Engineer: A lone phenylalanine sits on a strand of this site, among leucines and many charged residues. The target is large ribosomal subunit protein bL17 from Polynucleobacter asymbioticus, and the binder is an antibody Fv.

Target sequence: MRHGNGLRKLNRTSSHRLAMLRNMSNSLLEHEVIKTTLPKAKELRMVVEPLITLGKKDNLANRRLAFNRTRDRDIVTKLFTELGPRYATRPGGYLRILKFGFRHGDNAPMALVELVDRPEVEETAVVAE

Starting design: VH: QVQLQESGPGLVKPSETLSLTCTVSGFPLSRFSLHWVRQAPGKGLEWLGVITNGVVDVYNTPFTSRLTISVDTSKNQFSLKLSSVTAADTAVYYCARSSKDALKHWGQGTLVTVSS VL: EIVLTQSPDFQSVTPKEKVTITCRASQSLSIYLHWYQQKPDQSPKLLIKHISTLESGIPSRFSGSGSGTDFTLTINSLEAEDAATYYCQQSQEFPYTFGQGTKLEIK

Computed backbone of the complex, before any changes:
């Protein structure tokens, strides 16, 4: 049955899924939006939200951990210089998942995943006065 | 200051492709959601679709086979193409921007009439 | 898709009176309900986002409330300039949908 209990994590299927999740998380962190299936969106949230939380405290240990999870120096830089500071006062819930129907063929439920509170370029009103 | 302005032909023949452009200023297209909304004369508002951060598009279900939304960041423009139009596609077309989900900034709208 | 039904479709109102407009959703919404004002020949204007958050520059006589499937826009002391059509809109899931609109006229 569950050999070695439910905590055994890695086999070939797990390695492929982990690589997929890493690629998806890097795409989401880079573009701040991704289209995927609803189940993958929920898994993606569990990967990405801890990374954003990690980016709130910039130190060498946290940068190393973020690099180990993302394997992308540009994503690590964005986590600590942009995303962490952006969400510093938000306790969690950095992602929003929006359902949008079903995929042709297999009828998979689809979702858009985006970061909340993306920066507004709110110019100060052009002060004409 | 954030501004959006729709442009395009006001008259389109049935079965042809309606093509509109929204010219934007005051914000980078790569960090916002850009929407098309239309309003048939005397009717309510109908959401057509969105392109988010210039990379991810989502369309309202009746339009998935006929509607394309795209972005040209070098020109600060995003566009709508709606193929195979009929008189039912006659409407005022608005472009709009959101940063989260509410549509805060709107263009002035442009009337497109589908008629022979 | 989420259907929004507004009530009433039309209301003729006296200045300085309180006006309420309701929006009922076909399924429960969390916070993703917004209100817009549209005057004739103008673009819609965001009044209230996320049920009750007043957009900057909107007069404090406007307020929003509600939860679940039932939402309300309130104008506490109507002014002549408030004659317009009002729409609720949900952004909880795609497609985004609008209510059918409520037209207010001044007596």
């Amino acid at each position: 049955m569950r050999h070695g209990n439910g905590l055994r994590k890695l086999n070939r299927t797990s390695s492929h899924r982990l690589a997929m999740l890493r690629n998806m998380s890097n795409s989401l962190l880079e573009h701040e939006v991704i289209k995927t299936t609803l189940p993958k969106a929920k898994e993606l949230r569990m990967v990405v939200e801890p990374l954003i939380t990690l980016g709130k405290k910039d130190n060498l240990a946290n940068r190393r951990l973020a690099f180990n999870r993302t394997r992308d120096r540009d994503i690590v830089t964005k986590l600590f210089t942009e995303l962490g500071p952006r969400y510093a006062t938000r306790p969690g819930g950095y992602l929003r998942i929006l359902k949008f129907g079903f995929r042709h063929g297999d009828n998979a439920p689809m979702a858009l995943v985006e970061l909340v509170d993306r920066p507004e370029v709110e110019e100060t009103a052009v002060v004409a006065e | 200051q954030v501004q959006l302005q729709e442009s395009g032909p006001g008259l389109v023949k049935p079965s042809e492709t309606l093509s509109l452009t929204c010219t934007v200023s005051g914000f980078p297209l790569s960090r916002f959601s850009l929407h098309w909304v239309r309003q048939a004369p005397g009717k309510g508002l109908e959401w057509l679709g969105v392109i988010t951060n210039g990379v991810v598009d989502v369309y309202n279900t009746p339009f998935t086979s006929r509607l394309t939304i795209s972005v040209d960041t070098s020109k600060n423009q995003f566009s709508l193409k709606l193929s195979s139009v009929t008189a039912a596609d006659t409407a005022v077309y608005y472009c709009a921007r959101s940063s989260k989900d509410a549509l805060k900034h709107w263009g002035q709208g442009t009337l497109v009439t589908v008629s022979s | 898709e989420i259907v929004l039904t507004q009530s009433p479709d039309f209301q003729s109102v006296t200045p300085k009176e309180k006006v309420t407009i309701t929006c009922r959703a076909s399924q429960s919404l969390s916070i993703y309900l917004h209100w817009y004002q549209q005057k004739p020949d103008q673009s819609p204007k965001l009044l209230i986002k996320h049920i009750s958050t007043l957009e900057s520059g909107i007069p404090s006589r406007f307020s929003g409330s509600g939860s679940g499937t039932d939402f309300t826009l309130t104008i506490n002391s109507l002014e002549a300039e408030d004659a317009a059509t009002y729409y609720c809109q949900q952004s909880q899931e795609f497609p985004y949908t609008f209510g059918q609109g409520t037209k207010l006229e001044i007596k």

Analyst: That residue is Phe100. Every structure and every effect on binding here comes from a computer prediction, not from a measurement. Numbering runs sequentially along each chain; binder residues carry VH or VL, and all others are the target's.

Engineer: With the starting design as the reference, what does VH p.Val55Arg + VH p.Val58Ile do?

Analyst: The calculation rates it about the same. In CDR-H2, VH Arg55 rests against His31 as the valine does. VH Ile58, one carbon larger than valine, keeps its hydrophobic contact with Phe100 and also reaches Leu112, while VH Val56 loses Ile34. Neither swap is kept.

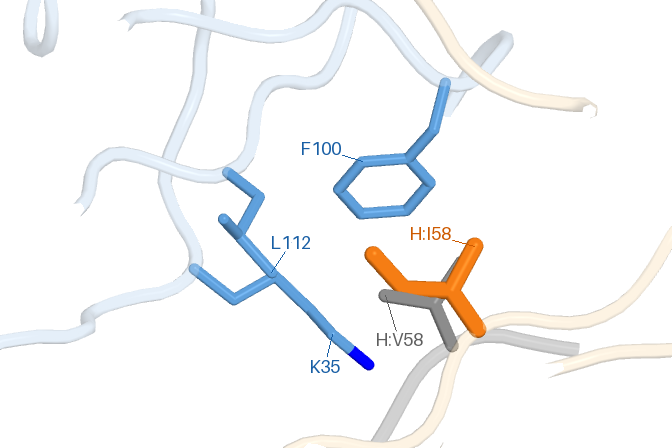
VH p.Val58Ile near Lys35, Phe100 and Leu112, with the old side chain gray, the new one orange and target residues blue. Here and below, any dashes link polar atoms that lie close in one sampled model; the description keeps to bonds found in a majority of the models.

Engineer: And VH p.Asp101Tyr + VL p.Glu93Asp?

Analyst: It comes out level, so the reference stays. In CDR-H3, VH Tyr101 trades a salt bridge with Arg96 for a hydrogen bond to the Asp117 backbone. In CDR-L3, VL Asp93 bonds to the backbone of Lys99, which the glutamate only grazes. The pose shifts, and gains may offset losses.

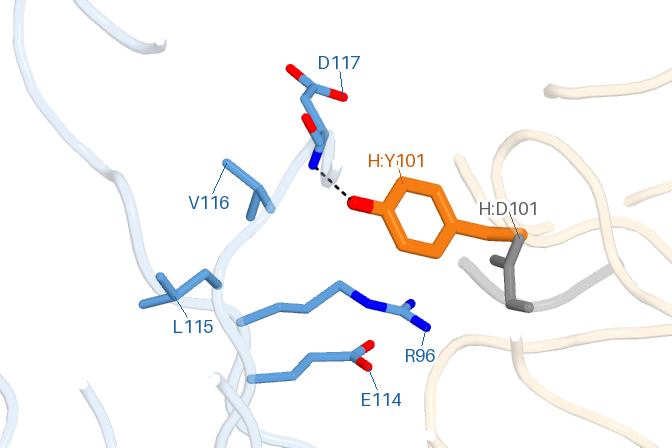
VH p.Asp101Tyr with Arg96 and Glu114 through Asp117.

Engineer: What about VH p.Pro28Met + VH p.Ser99Asp?

Analyst: The calculation has no real preference. VH position 28, in CDR-H1, makes no lasting contact with either side chain. VH Asp99 loses the serine's hydrogen bond to Glu120 and lies near another acid, Glu123, but in the shifted pose VL Lys49 pairs with Glu120, perhaps compensating.

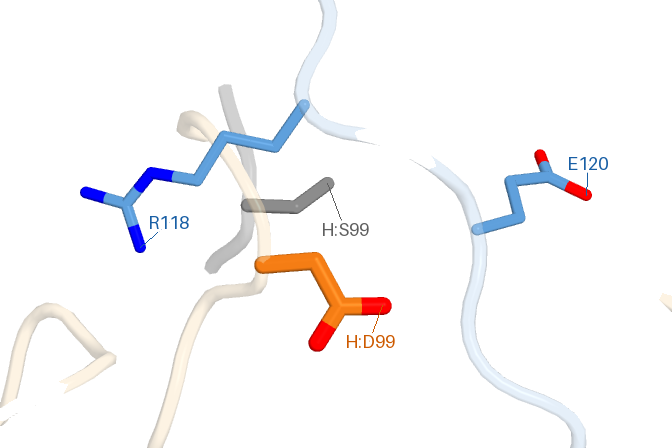
VH p.Ser99Asp beside Arg118 and Glu120.

Engineer: How does VH p.Pro28Tyr + VH p.Asp101Asn fare?

Analyst: It roughly ties with the reference. VH Tyr28 finds no stable partner. VH Asn101 still lies against Arg96 and, being neutral, replaces the salt bridge with a hydrogen bond to Glu114. That bridge therefore looks dispensable in this setting.

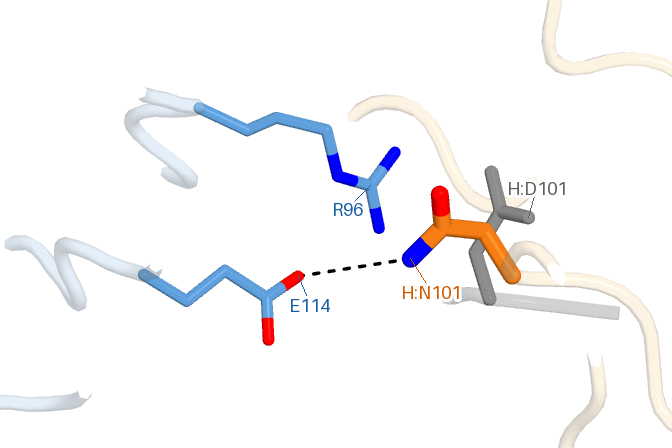
VH p.Asp101Asn with Arg96 and Glu114.

Engineer: What comes of VH p.Val55Arg + VH p.Lys100Ser?

Analyst: It is strongly favored by the calculation and becomes the reference. VH Arg55 adds a hydrogen bond to His31. VH Ser100 gives up the lysine's salt bridge with Asp117 and only brushes that region, while VL Tyr96 gains a hydrogen bond to Arg96. The earlier design with this arginine shows no gain, so shedding the long lysine may let CDR-H3 settle better, though neither swap appears alone.

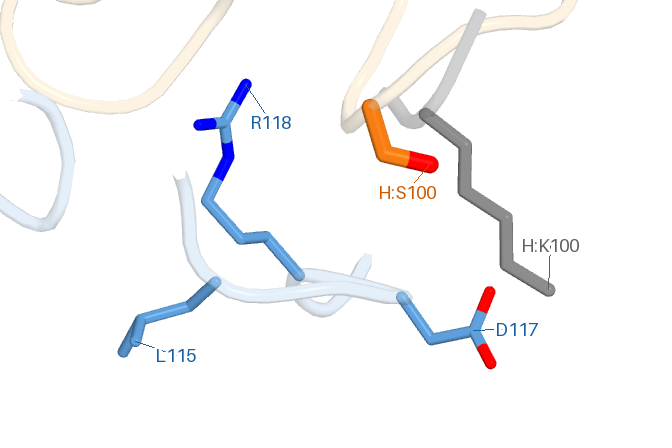
VH p.Lys100Ser near Leu115, Asp117 and Arg118.

Engineer: From there, VH p.Asp57Glu + VH p.Ser99Arg?

Analyst: The calculation disfavors it. VH position 57 stays marginal with either acid. VH Arg99 forms salt bridges with Glu32 and Glu122, but approaches the positive Arg86 and Arg118 and loses the serine's side-chain hydrogen bonds to Glu120 and the Arg118 backbone. CDR-H2 also loses packing on Val33. The new charge pairs apparently cannot cover those costs.

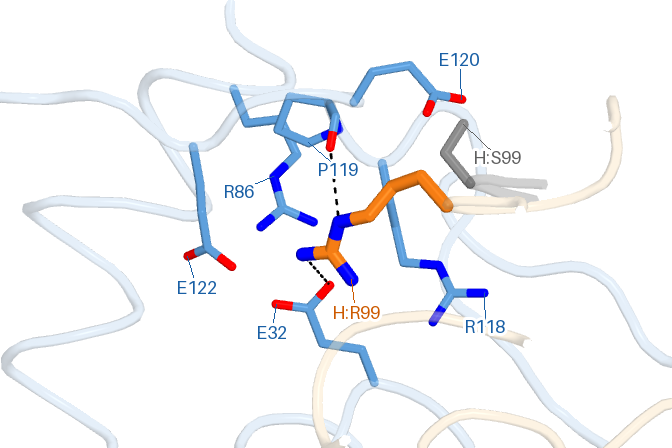
VH p.Ser99Arg among Glu32, Arg86, Arg118, Glu120 and Glu122.

Engineer: What happens with VL p.Ser91Asp + VL p.Phe94Val?

Analyst: That pair is heavily disfavored. In the reference, the VL Ser91 backbone bonds to Arg96, and VL Phe94 covers the hydrophobic patch of Leu98, Phe100 and Leu112. The variant cannot be placed reliably on the target, so its contacts are unknown. Valine may be too small for the patch, or the new charge may disturb CDR-L3.

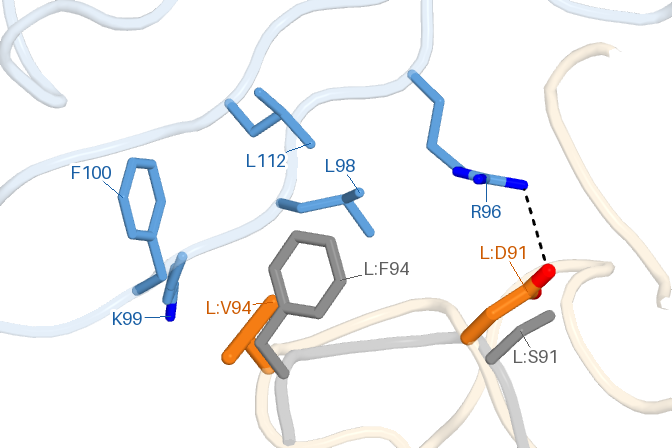
VL p.Ser91Asp + VL p.Phe94Val with Arg96, Leu98, Phe100 and Leu112.

Engineer: And VH p.Val58Ile + VL p.Glu93Asp?

Analyst: The calculation slightly favors it, and both swaps carry forward. VH Ile58 extends its packing from Phe100 to Leu112. VL Asp93 lies against Lys99 and bonds to its backbone, where the longer glutamate has no steady hold. Each repeats its contacts from an earlier neutral design, so the small gain belongs to the pair in this background.

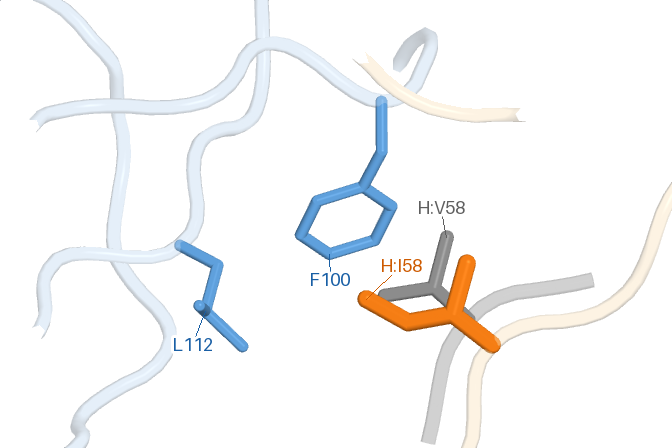
VH p.Val58Ile beside Phe100 and Leu112.

Engineer: How about VH p.Asp101Tyr + VL p.Tyr96Phe?

Analyst: It is neither favored nor disfavored. VH Tyr101 removes a negative charge near Asp117, touches Leu98 and hydrogen-bonds to Glu114. Lacking the hydroxyl, VL Phe96 drops the bond to Arg96 and meets Leu98. The pose moves and VH Arg31 loses its salt bridge with Glu82, which suggests an even trade.

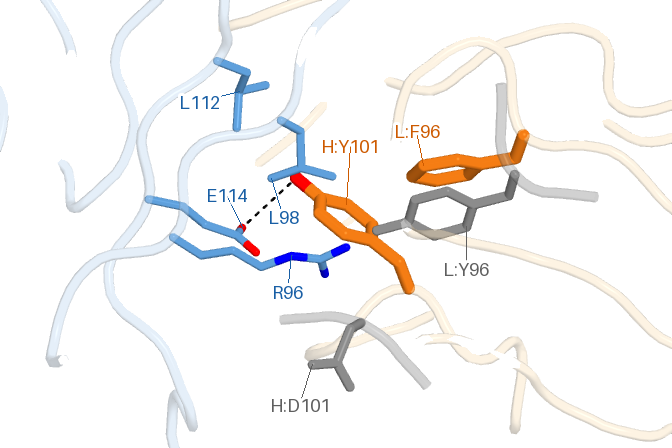
VH p.Asp101Tyr + VL p.Tyr96Phe with Arg96, Leu98, Leu112 and Glu114.

Engineer: Where does VH p.Pro28Arg + VL p.Asp93Trp land?

Analyst: About even with the reference, which stays. VH Arg28 adds a salt bridge and a backbone hydrogen bond with Glu122, in the target's acidic tail. Bulky VL Trp93 merely skims Leu98, and both CDR-L3 hydrogen bonds to Lys99 disappear. A gain in one region may be masking a loss in the other.

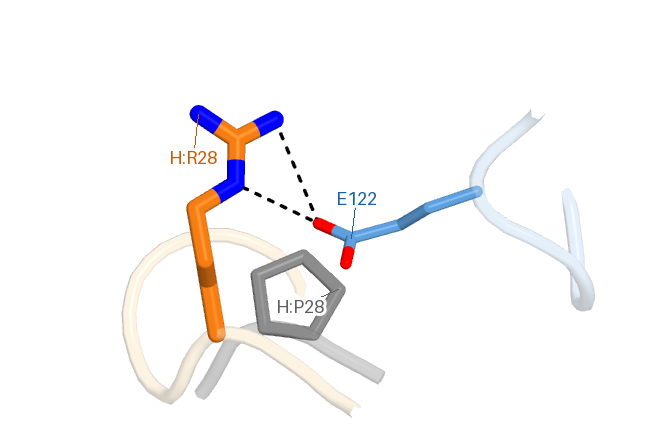
VH p.Pro28Arg next to Glu122.

Engineer: What of VH p.Ser100Asp + VL p.Phe94Ile?

Analyst: This design is disfavored. In the current reference, VH Ser100 hydrogen-bonds to Arg96 and the Asp117 backbone and rests on Arg118. Aspartate loses all that and puts its charge near Asp117. VL Ile94 retains the phenylalanine's contacts, so the VH swap seems the likelier cause, without being isolated.

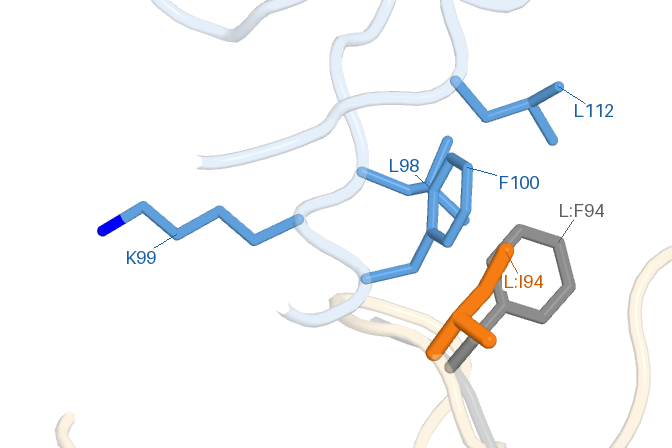
VL p.Phe94Ile with Leu98, Lys99, Phe100 and Leu112.

Engineer: And VL p.Tyr32Gln + VL p.Asp93Tyr?

Analyst: The calculation disfavors it by a wide margin. In CDR-L1, VL Tyr32 lies against Arg96, a natural partner for an aromatic ring, whereas glutamine hardly reaches it. VL Tyr93 loses the bond to Lys99. Since a design with tryptophan there holds level, the missing VL Tyr32 may matter more.

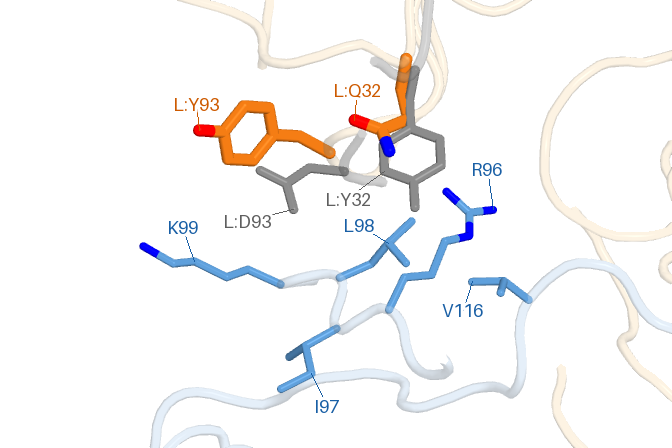
VL p.Tyr32Gln + VL p.Asp93Tyr near Arg96 through Lys99 and Val116.

Engineer: What does VH p.Ser100Glu + VL p.Phe94Leu give?

Analyst: Essentially no change in standing. VL Leu94 keeps the hydrophobic patch and the backbone bond to Lys99, so a ring seems optional there. VH Glu100 loses the serine's bonds and sits near Asp117, much as aspartate does, although the pose shifts. The contacts do not explain why this pair is tolerated and the similar one is not.

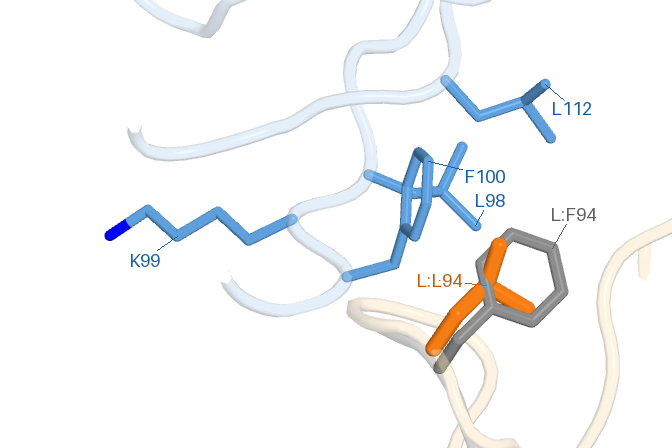
VL p.Phe94Leu with Leu98, Lys99, Phe100 and Leu112.

Engineer: How does VH p.Pro28Ser + VH p.Ala102Pro compare?

Analyst: It is narrowly favored by the calculation and takes over as the reference. VH Ser28 touches Glu122 less than proline does, and VH Phe32 picks up that contact. VH position 102 has no persistent target contact before or after. Proline might stiffen CDR-H3 helpfully, but the contacts offer no clear cause.

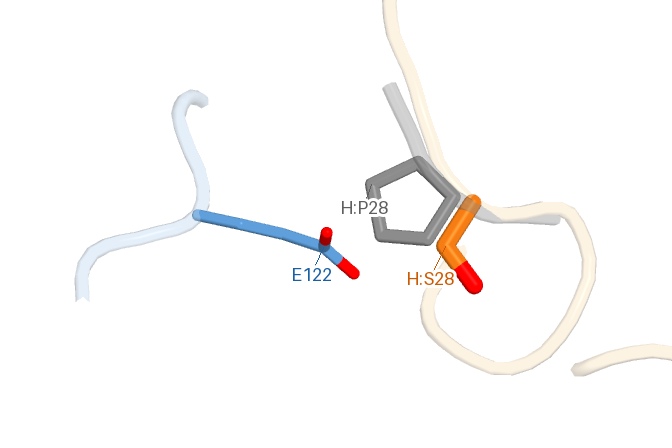
VH p.Pro28Ser next to Glu122.

Engineer: Then VH p.Ser28Pro + VH p.Asp101Tyr?

Analyst: It is strongly disfavored. The restored VH Pro28 just grazes Glu123. VH Tyr101 bonds to the backbone from Leu115 to Asp117, but the pose shifts, VH Phe32 leaves Glu120 and Glu122, and VH Asn53 loses Arg118. Two earlier designs tolerate this tyrosine, so it may be harder to accommodate beside VH Pro102.

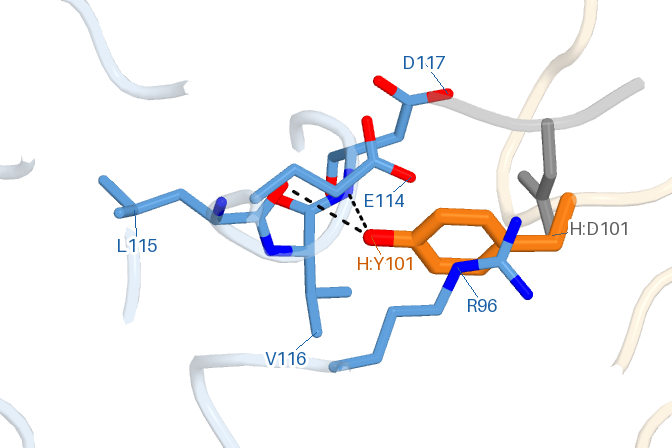
VH p.Asp101Tyr with Arg96 and Glu114 through Asp117.

Engineer: What about VH p.Arg55Asn + VL p.Asp93Glu?

Analyst: The calculation favors the reference over it. The shorter VH Asn55 no longer holds His31, and VL Glu93 loses the hydrogen bond to the Lys99 backbone. Glutamate has the same charge as aspartate, so that bond probably depends on length. Either loss could contribute.

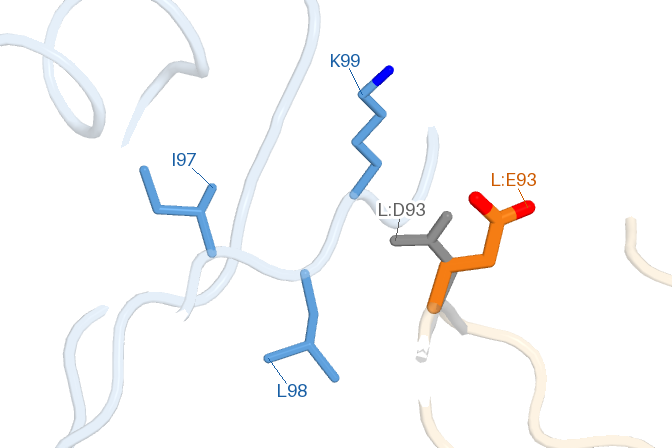
VL p.Asp93Glu beside Ile97, Leu98 and Lys99.

Engineer: And VH p.Arg31His + VL p.Phe94Tyr?

Analyst: That design is disfavored. VH Arg31 bridges to Glu32 and Glu82, despite nearby Lys78 and Arg86; histidine gives up both bridges and bonds to Glu122. VL Tyr94 keeps the phenylalanine's contacts. The lost bridges are a plausible cause, though a hydroxyl on the hydrophobic patch could also cost something.

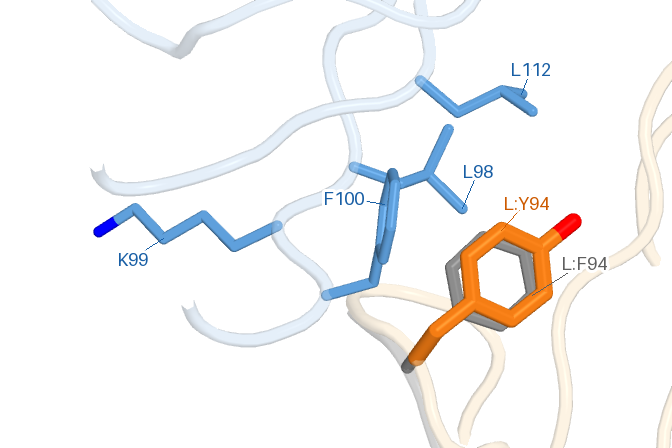
VL p.Phe94Tyr with Leu98, Lys99, Phe100 and Leu112.

Engineer: How does VH p.Phe32Gly + VL p.Tyr96Val do?

Analyst: The calculation disfavors removing these two rings. VH Gly32 has no side chain to lay against Glu120 and Glu122, and VL Val96 loses the tyrosine's light touch on Arg96 and Leu98. VH Arg31 also lets go of Glu82, perhaps because glycine loosens CDR-H1.

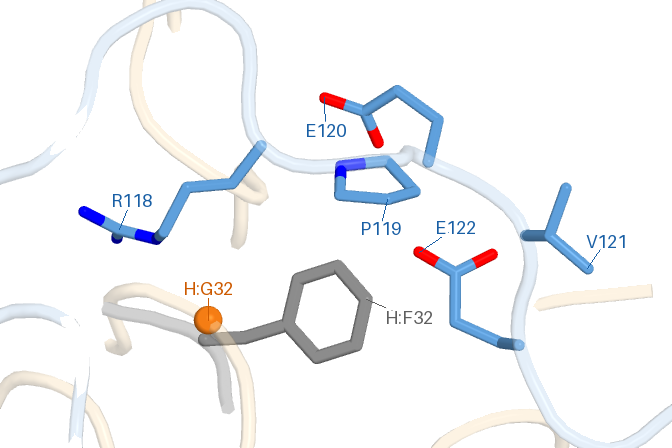
VH p.Phe32Gly along Arg118 through Glu122.

Engineer: What happens with VH p.Asp101Glu + VL p.Tyr32Phe?

Analyst: It is sharply disfavored, conservative as both swaps look. Both new residues still rest on Arg96, and the acid remains near Asp117. Elsewhere, VL Asp93 loses its packing on Lys99 and VL Phe94 its backbone bond to it. Small changes around Arg96 may unsettle CDR-L3, but the contacts hardly account for so large a drop.

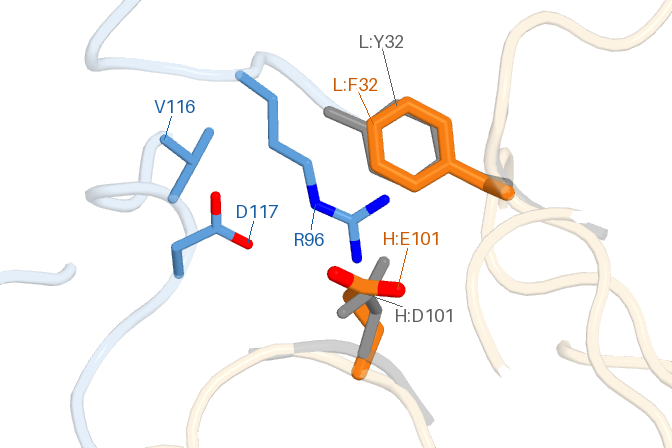
VH p.Asp101Glu + VL p.Tyr32Phe near Arg96, Val116 and Asp117.

Engineer: Which design stands highest overall?

Analyst: The one carrying VH p.Pro28Ser + VH p.Val55Arg + VH p.Val58Ile + VH p.Lys100Ser + VH p.Ala102Pro + VL p.Glu93Asp. The calculation greatly favors it over the start and predicts its interface with confidence.

Its sequence: VH: QVQLQESGPGLVKPSETLSLTCTVSGFSLSRFSLHWVRQAPGKGLEWLGVITNGRVDIYNTPFTSRLTISVDTSKNQFSLKLSSVTAADTAVYYCARSSSDPLKHWGQGTLVTVSS VL: EIVLTQSPDFQSVTPKEKVTITCRASQSLSIYLHWYQQKPDQSPKLLIKHISTLESGIPSRFSGSGSGTDFTLTINSLEAEDAATYYCQQSQDFPYTFGQGTKLEIK

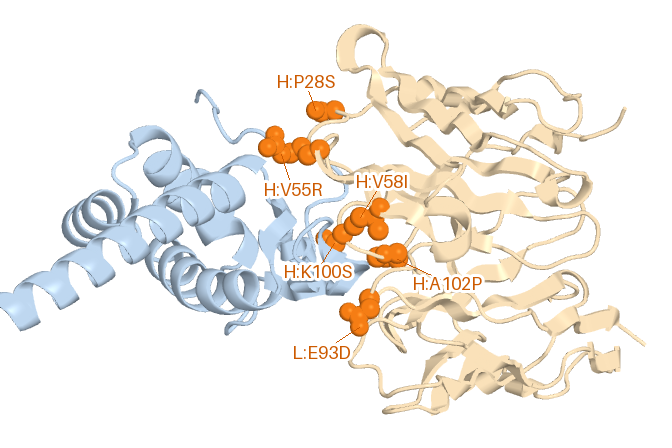
The whole final complex, with the target pale blue, the binder pale orange and side chains that differ from the start as orange spheres.

Engineer: So what does this target want from a binder?

Analyst: The swaps come in pairs, so preferences at single positions are inferences. On the strands, the predictions favor hydrophobic cover for Leu98, Phe100 and Leu112, from phenylalanine or leucine at VL position 94 together with VH Ile58. Alongside, they favor the short VL Asp93 at the Lys99 backbone and VL Tyr32 against Arg96.

Along Asp117 to Glu122, they favor small hydrogen-bonding side chains, VH Ser99 and VH Ser100, with the ring of VH Phe32 against the tail. VH Arg55 reaches His31, VH Arg31 pairs with Glu32 and Glu82, and VH Ser28 with VH Pro102 adds a little.

The predictions argue against lysine at VH position 100, arginine at VH position 99, and a small VL residue 94 combined with an acidic VL residue 91. Around Arg96, even conservative changes to VL Tyr32 and VH Asp101 together are best avoided. Extra salt bridges do not by themselves improve predicted binding, particularly where they come at the cost of existing hydrogen bonds to the target's backbone.